The nanobody was modelled over a patch of loops rich in prolines and acidic residues, bordered by a helix, on a Bacillota protein containing a HicB-like antitoxin domain. Every structure and every effect on binding described here was computed, not measured.

Target sequence: MKETYIYPAIFDYASDGISVSFPDLPGCFTCGDNEEEAVRNAKEAMALHISGMEDDGDVIPEPTPISKIKVEDNQIVVPIEVWMPYYRSGIKTVYVKKTLTIPSWLNSVAERSKINFSQVLQEALKEKLGIREYKQ

Starting binder: EVQLVESGGGLVQPGGSLRLSCTTSTSSFRDSYIGWYRQAPGKQRELVASINTVDYTRYADSMKGRFTISRDNARNTVFLEMNNLTTEDTAVYYCNALLARRGGGAVSYWGQGTQVTVSS

Backbone model:
Amino acid sequence: MKETYIYPAIFDYASDGISVSFPDLPGCFTCGDNEEEAVRNAKEAMALHISGMEDDGDVIPEPTPISKIKVEDNQIVVPIEVWMPYYRSGIKTVYVKKTLTIPSWLNSVAERSKINFSQVLQEALKEKLGIREYKQ
Amino acid sequence: EVQLVESGGGLVQPGGSLRLSCTTSTSSFRDSYIGWYRQAPGKQRELVASINTVDYTRYADSMKGRFTISRDNARNTVFLEMNNLTTEDTAVYYCNALLARRGGGAVSYWGQGTQVTVSS
């Protein structure tokens, strides 16, 4: 599977927010109240859309160069880049088991504090790897 | 089910011209991504030309300047104008439409193909 996709998105600014569409990805739409939200939602929508086409074996269009997309006065073109492994992991989570060892004193303290070892490990790994998850 | 029907193929002499048509049964034609592909005997299917949802057209390098893709939304039809044909253009030509799927996502459909033969 291809790991990275970059597609142009049209951001259409209206009184009720920003509408997002993808000239090369029919049916891929989203929106946001501001640019940060619109970009975040565009990445998620694009990832889900492309993942569906990959799963179905559909033709995935080549992206159109940003310089070739004509826009109206209230529109801009934004390149949206998606690293698919991140979104596949975050959208369709598959858990694996890892067997690890830690000092017994630390285990005892953590168990008494009712620490969720799996959650702590995941958060620490995401921080170490520079992976950020967007909140709604 | 969406159906695509190609037509306009046939036998033509080198240097000749043909106009291929691809007609679709769907009313969602305006919001589609359409591609013309071809497959010569013993070769892989290759993109010839495409037109995206905002009418940007793309051509394979070997077809640029000789082929023109266009669409007529009123007739739900995409055309491929082929000029200055050579024997290397002999192939079955297929239409592919990528459409928005109800419920989200996209789905692609293929036509049955139309034969183009270029020979003296």

Residues are numbered sequentially along each chain, not by an antibody scheme, and all mutations were in the binder. Each candidate was built on the best design so far, the parent sequence, and compared with it.

The first candidate carried Y33L, replacing a CDR1 tyrosine that rested against target Pro26 and Pro61. With this mutation applied, predicted binding stayed about flat, and the parent sequence was retained. Leucine reached both prolines and also target Asp24, suggesting that an aliphatic side chain could cover this spot as well as a ring.

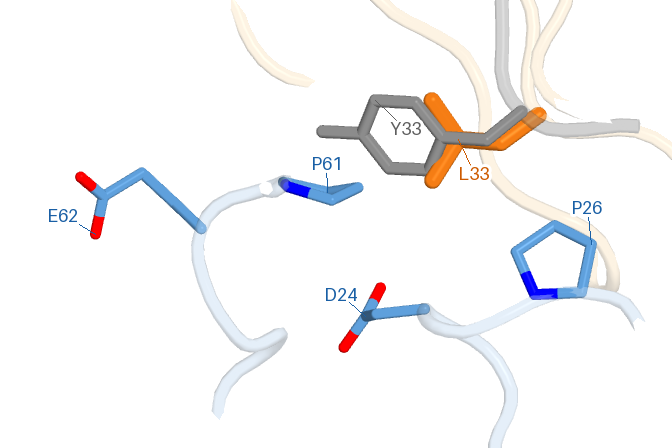
Y33L beside target Asp24, Pro26, Pro61 and Glu62, with the old side chain gray, the new one orange and the target residues blue. Each close-up shows one of several predicted models, with close polar atoms joined by dashes; a bond that most other predictions lack is treated as absent in the text.

V54G removed a CDR2 side chain that lay against target Pro23. The variant's modelled interaction lost a great deal of strength against the parent sequence, and it was dropped. It could not be placed reliably on the target. Glycine probably gave up a small hydrophobic contact while loosening the loop.

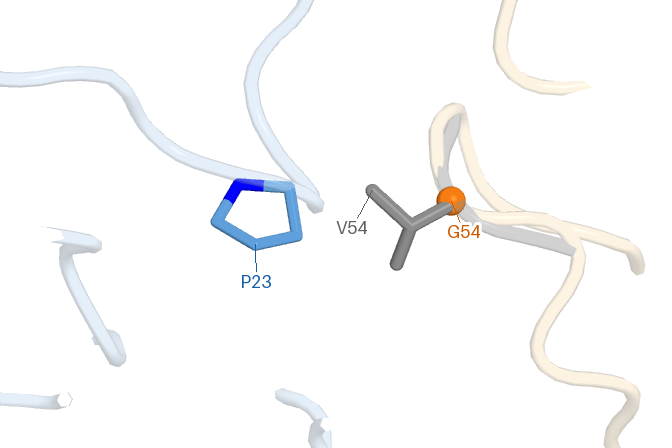
V54G near target Pro23, with the variant overlaid on the parent's pose.

Y56K changed the CDR2 tyrosine that lay along target Thr64, Pro65 and Lys68. It was expected to lower affinity sharply and was not kept. No dependable binding geometry emerged. Lysine lacks the ring's broad face, and its charge may have been unwelcome beside the target's lysine.

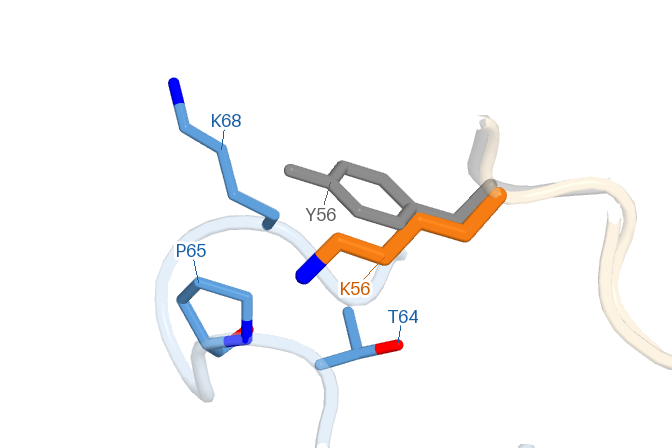
Y56K overlaid on the parent's pose, with target Thr64, Pro65 and Lys68.

A100W enlarged a CDR3 alanine that only grazed target Pro26 and Gly27. When it was applied, predicted binding went far down, so alanine stayed. The variant's position was uncertain, but an indole may simply have been too large to fit beside this target loop.

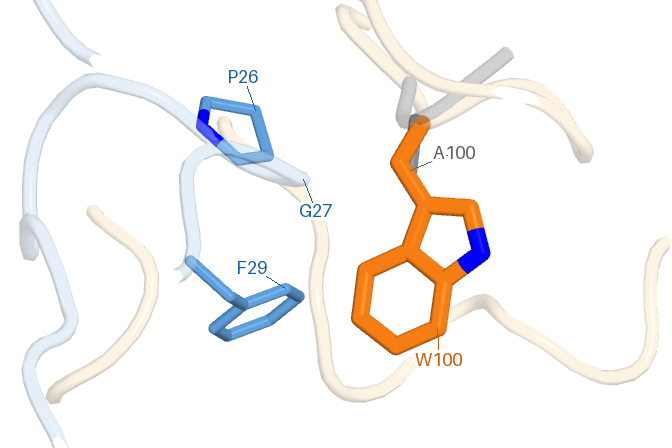
A100W with target Pro26, Gly27 and Phe29.

R101L replaced the CDR3 arginine that formed a salt bridge with Asp56 on the target's helix. The modelled interaction gained strength, and this candidate became the parent sequence. Leucine itself found no consistent partner. Instead, binder Ala100 settled onto target Pro26 and binder Gly105 formed a backbone-to-backbone hydrogen bond with target Gly27, while binder Ala106 left target Met53. Releasing the salt bridge may have let CDR3 sit better against the target loop.

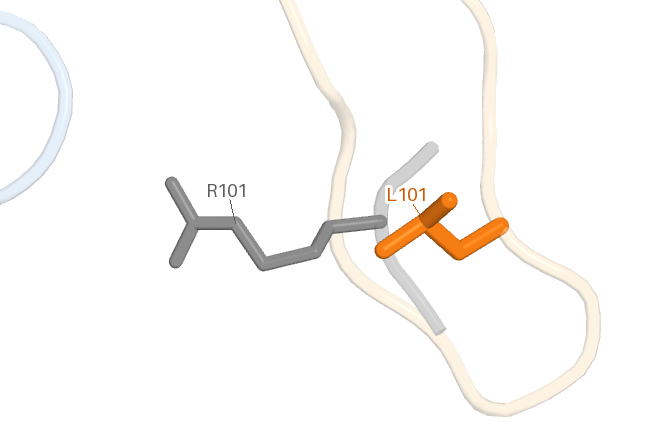
R101L, with the earlier binder overlaid on the new pose and no target residue near enough to draw.

The next candidate combined S32Q, at a CDR1 serine that brushed target Pro26, with Y56D, at the tyrosine covering target Thr64, Pro65 and Lys68. The pair was expected to lower affinity greatly and was discarded. No trustworthy pose was found. Loss of the ring would fit the Y56K result, although the effects of the two mutations could not be separated.

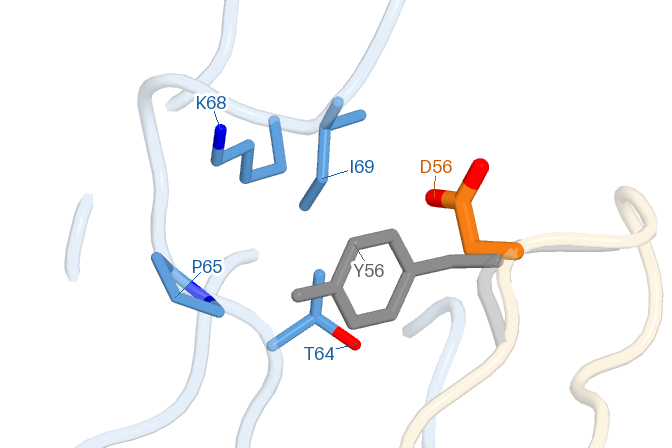
Y56D overlaid on the parent's pose, with target Thr64, Pro65, Lys68 and Ile69.

N52G removed a CDR2 asparagine that touched target Pro23 and hydrogen-bonded to target Asp24 and Thr64. With glycine there, computed binding fell steeply, and the parent sequence stood. The model gave no clear placement. The amide had bridged two separate stretches of the target, and losing that bridge was the likely cost.

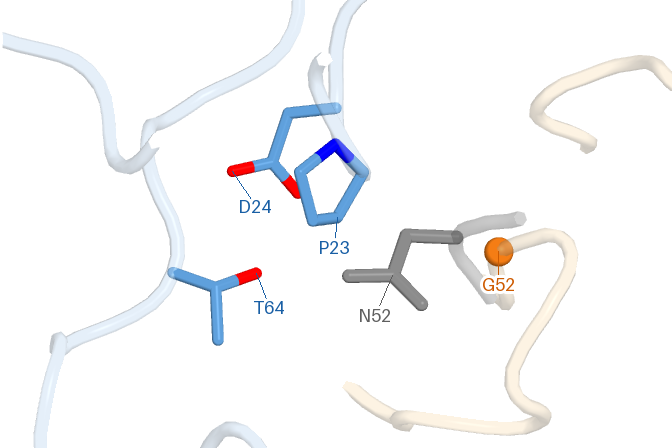
N52G overlaid on the parent's pose, with target Pro23, Asp24 and Thr64.

Y33F and A100R came together. In the parent sequence, the tyrosine contacted target Asp24, Pro26 and Pro61, and the alanine contacted target Pro26. The variant's predicted interaction lost much of its strength, and neither mutation was carried forward. Its contacts could not be read reliably. Crowding at binder position 100 would agree with A100W, but a contribution from the phenylalanine was not excluded.

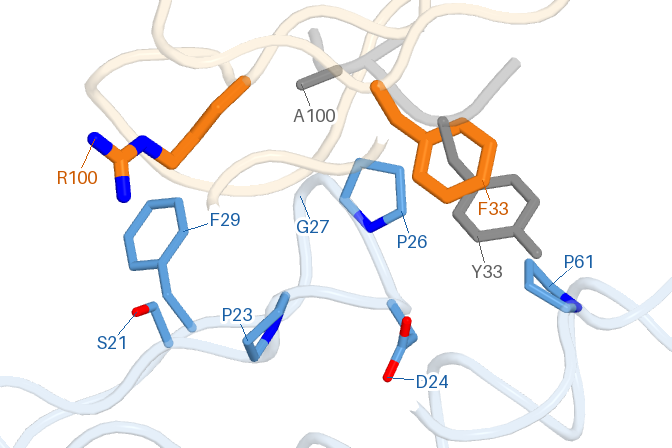
Y33F and A100R among target residues including Asp24, Pro26, Gly27, Phe29 and Pro61.

N52Q added one methylene to the asparagine that bridged target Asp24 and Thr64. This was expected to reduce affinity severely, so asparagine remained. The complex was again poorly defined. Taken with N52G, the result suggested that the site needed an amide held at just the right distance from the backbone.

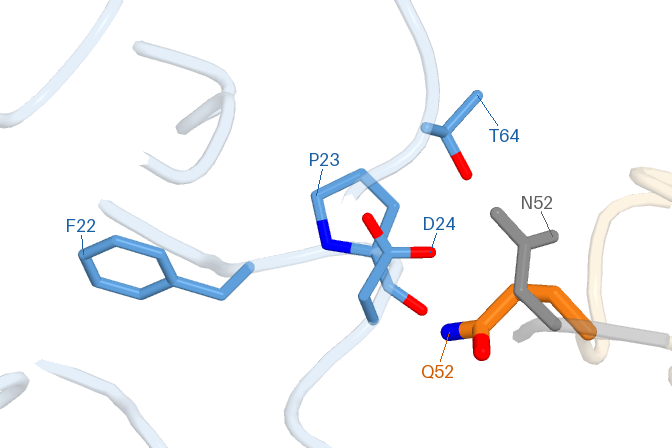
N52Q overlaid on the parent's pose, with target Phe22, Pro23, Asp24 and Thr64.

T53N altered a CDR2 threonine that nestled against target Pro23 and Pro26 and hydrogen-bonded to the Pro23 backbone through both its side chain and main chain. Once it was applied, predicted binding dropped a long way, and the candidate was set aside. Asparagine kept those bonds and added one to the backbone of target Phe22, but lost target Pro26. Binder Asp31 now met that proline, and binder Asn52 leaned on target Asp24. The contacts did not readily explain so large a loss; threonine's branched shape may have mattered more than extra hydrogen bonding.

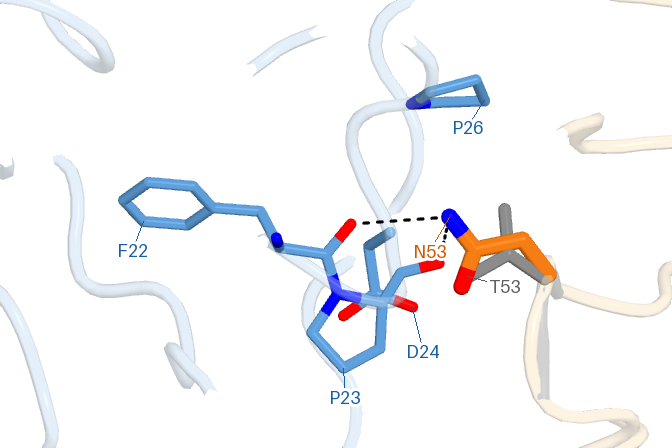
T53N with target Phe22, Pro23, Asp24 and Pro26.

L98Q put a polar side chain in place of a CDR3 leucine that touched target Pro26, Met53 and Pro61. The modelled interaction grew stronger, making this the new parent sequence, with R101L retained. Glutamine stayed against target Pro61 and hydrogen-bonded to the backbone of target Val59. Binder Ala106 picked up target Pro26, while binder Tyr33 lost target Asp24. Satisfying a backbone group at the edge of the hydrophobic patch was apparently worth more than leucine's wider packing.

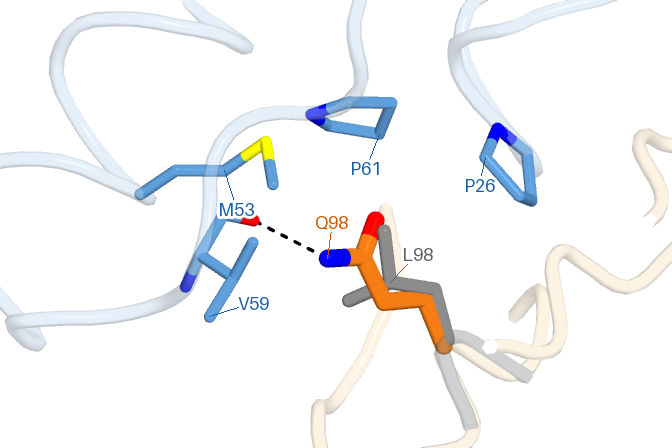
L98Q with target Pro26, Met53, Val59 and Pro61.

G104Q added a side chain to a CDR3 glycine in marginal contact with target Gly27. It was expected to lower affinity and was not adopted. Glutamine made no lasting contact, and binder Ala100 came away from target Pro26. Glycine probably allowed a turn that held the neighbouring residues in place.

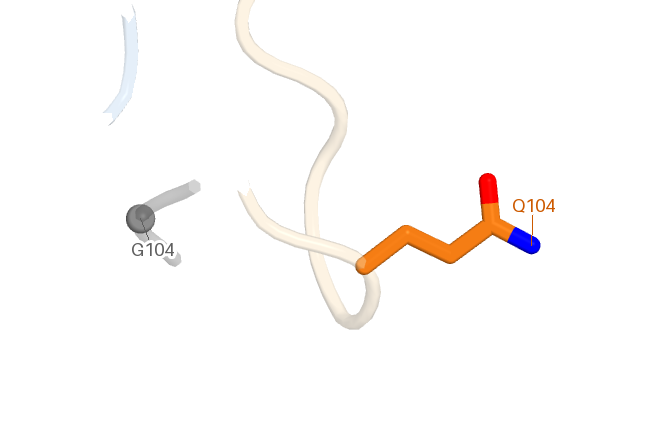
G104Q, with the earlier binder overlaid on the new pose and no target residue within drawing range.

R58G removed a CDR2 arginine that lay against target Glu62 and hydrogen-bonded to the backbone of target Pro63. With the mutation in place, computed binding stayed roughly level, and the parent sequence was unchanged. Glycine replaced neither contact, which implied that they contributed little, perhaps because water competes well for such polar groups.

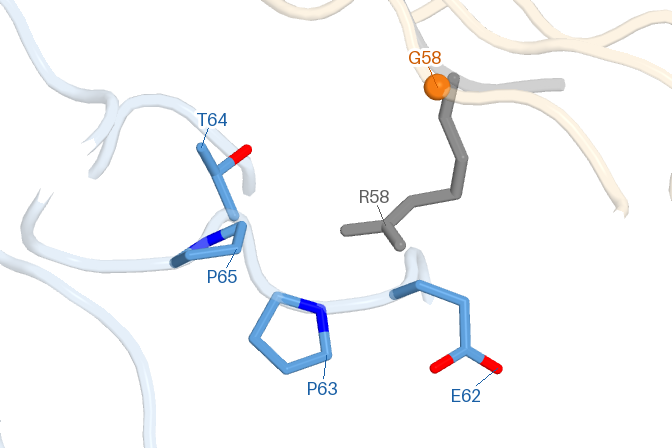
R58G with target Glu62, Pro63, Thr64 and Pro65.

G105Y replaced the CDR3 glycine whose backbone was hydrogen-bonded to that of target Gly27. The predicted interaction was far weaker than that of the parent sequence, so glycine was kept. Tyrosine lay against Gly52 in the target's helix, and the backbone bond was gone. Accommodating the ring likely pulled this part of CDR3 off the target loop.

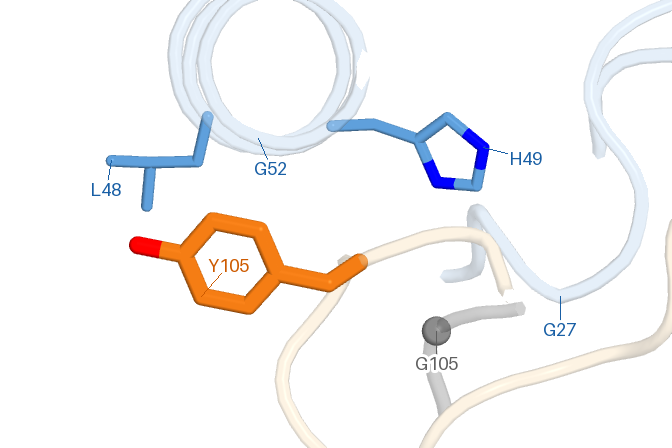
G105Y with target Gly27, Leu48, His49 and Gly52.

D31N, at a CDR1 aspartate that skimmed target Pro26, was paired with Q98L, at the glutamine that engaged target Val59 and Pro61. Together they were expected to lower affinity substantially, and both were dropped. Asparagine remained peripheral. Leucine regained its former packing but gave up the bond to target Val59, while binder Tyr33 recovered target Asp24 and binder Ala106 lost target Pro26. Undoing L98Q plausibly explained part of the decline, though D31N may have added to it.

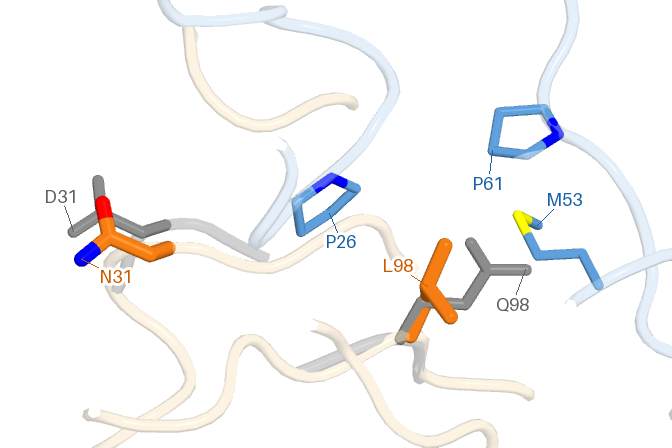
Q98L and D31N with target Pro26, Met53 and Pro61, the earlier binder overlaid on the new pose.

Another candidate joined Y33L, at the tyrosine over target Pro26 and Pro61, with A106Y, at a CDR3 alanine touching target Pro26. When both were applied, predicted binding went up, and the candidate became the parent sequence. Leucine contacted target Asp24 and both prolines. The new tyrosine spread across target His49, Met53 and Asp58 and hydrogen-bonded to that aspartate, which binder Ser108 no longer touched. Since Y33L alone had been neutral, the ring's reach onto the helix was a plausible cause, but that test used an earlier parent sequence and A106Y was never tried alone.

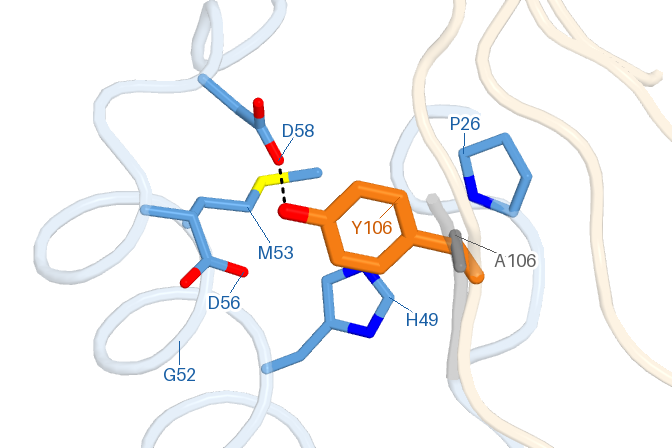
A106Y with target Pro26, His49, Gly52, Met53, Asp56 and Asp58.

Y56H substituted a smaller ring for the CDR2 tyrosine spanning target Thr64, Pro65 and Lys68. The modelled interaction lost strength against the parent sequence, and tyrosine stayed. Histidine kept the threonine and lysine contacts but missed the proline. The loss was milder than with lysine at this position, consistent with a smaller, more polar ring doing part of tyrosine's job.

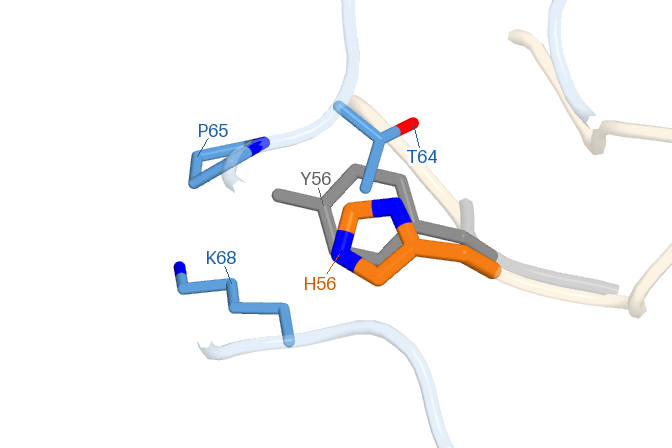
Y56H with target Thr64, Pro65 and Lys68.

The best design overall carried Y33L, L98Q, R101L and A106Y. It was predicted to bind far better than the starting binder, with a confidently modelled interface.

Final binder: EVQLVESGGGLVQPGGSLRLSCTTSTSSFRDSLIGWYRQAPGKQRELVASINTVDYTRYADSMKGRFTISRDNARNTVFLEMNNLTTEDTAVYYCNAQLALRGGGYVSYWGQGTQVTVSS

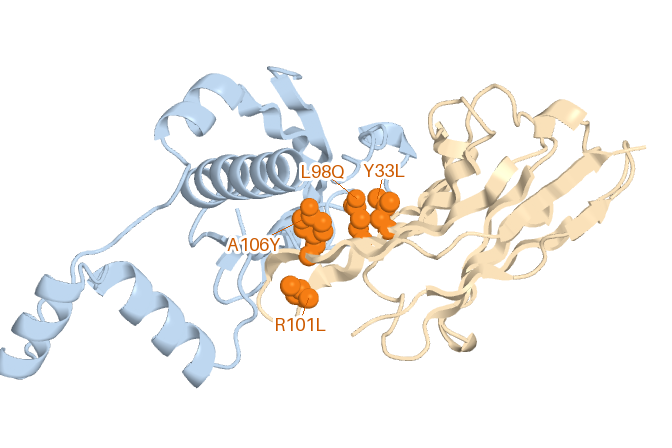
The final complex, with the target pale blue, the binder pale orange and the side chains that differ from the start as orange spheres.

The predictions favored a binder anchored by CDR2 on the target's proline-rich loops. That meant a short amide at binder position 52 bridging target Asp24 and Thr64, threonine and valine at 53 and 54 against target Pro23, and tyrosine at 56 over target Pro65. Even conservative changes at 52, 53 and 56 were disfavored. Binder position 33 accepted either leucine or tyrosine over target Pro26 and Pro61, and binder Arg58 appeared dispensable.

In CDR3, the predictions favored glutamine at 98 to reach the target's Val59 backbone, a small residue at 100 against target Pro26, and leucine over the salt-bridging arginine at 101. They also preferred glycines at 104 and 105, keeping the backbone close to target Gly27, and, alongside binder Leu33, a tyrosine at 106 reaching target His49, Met53 and Asp58. The changes to avoid were stripping or reshaping the CDR2 anchor and adding bulk at binder positions 100, 104 or 105.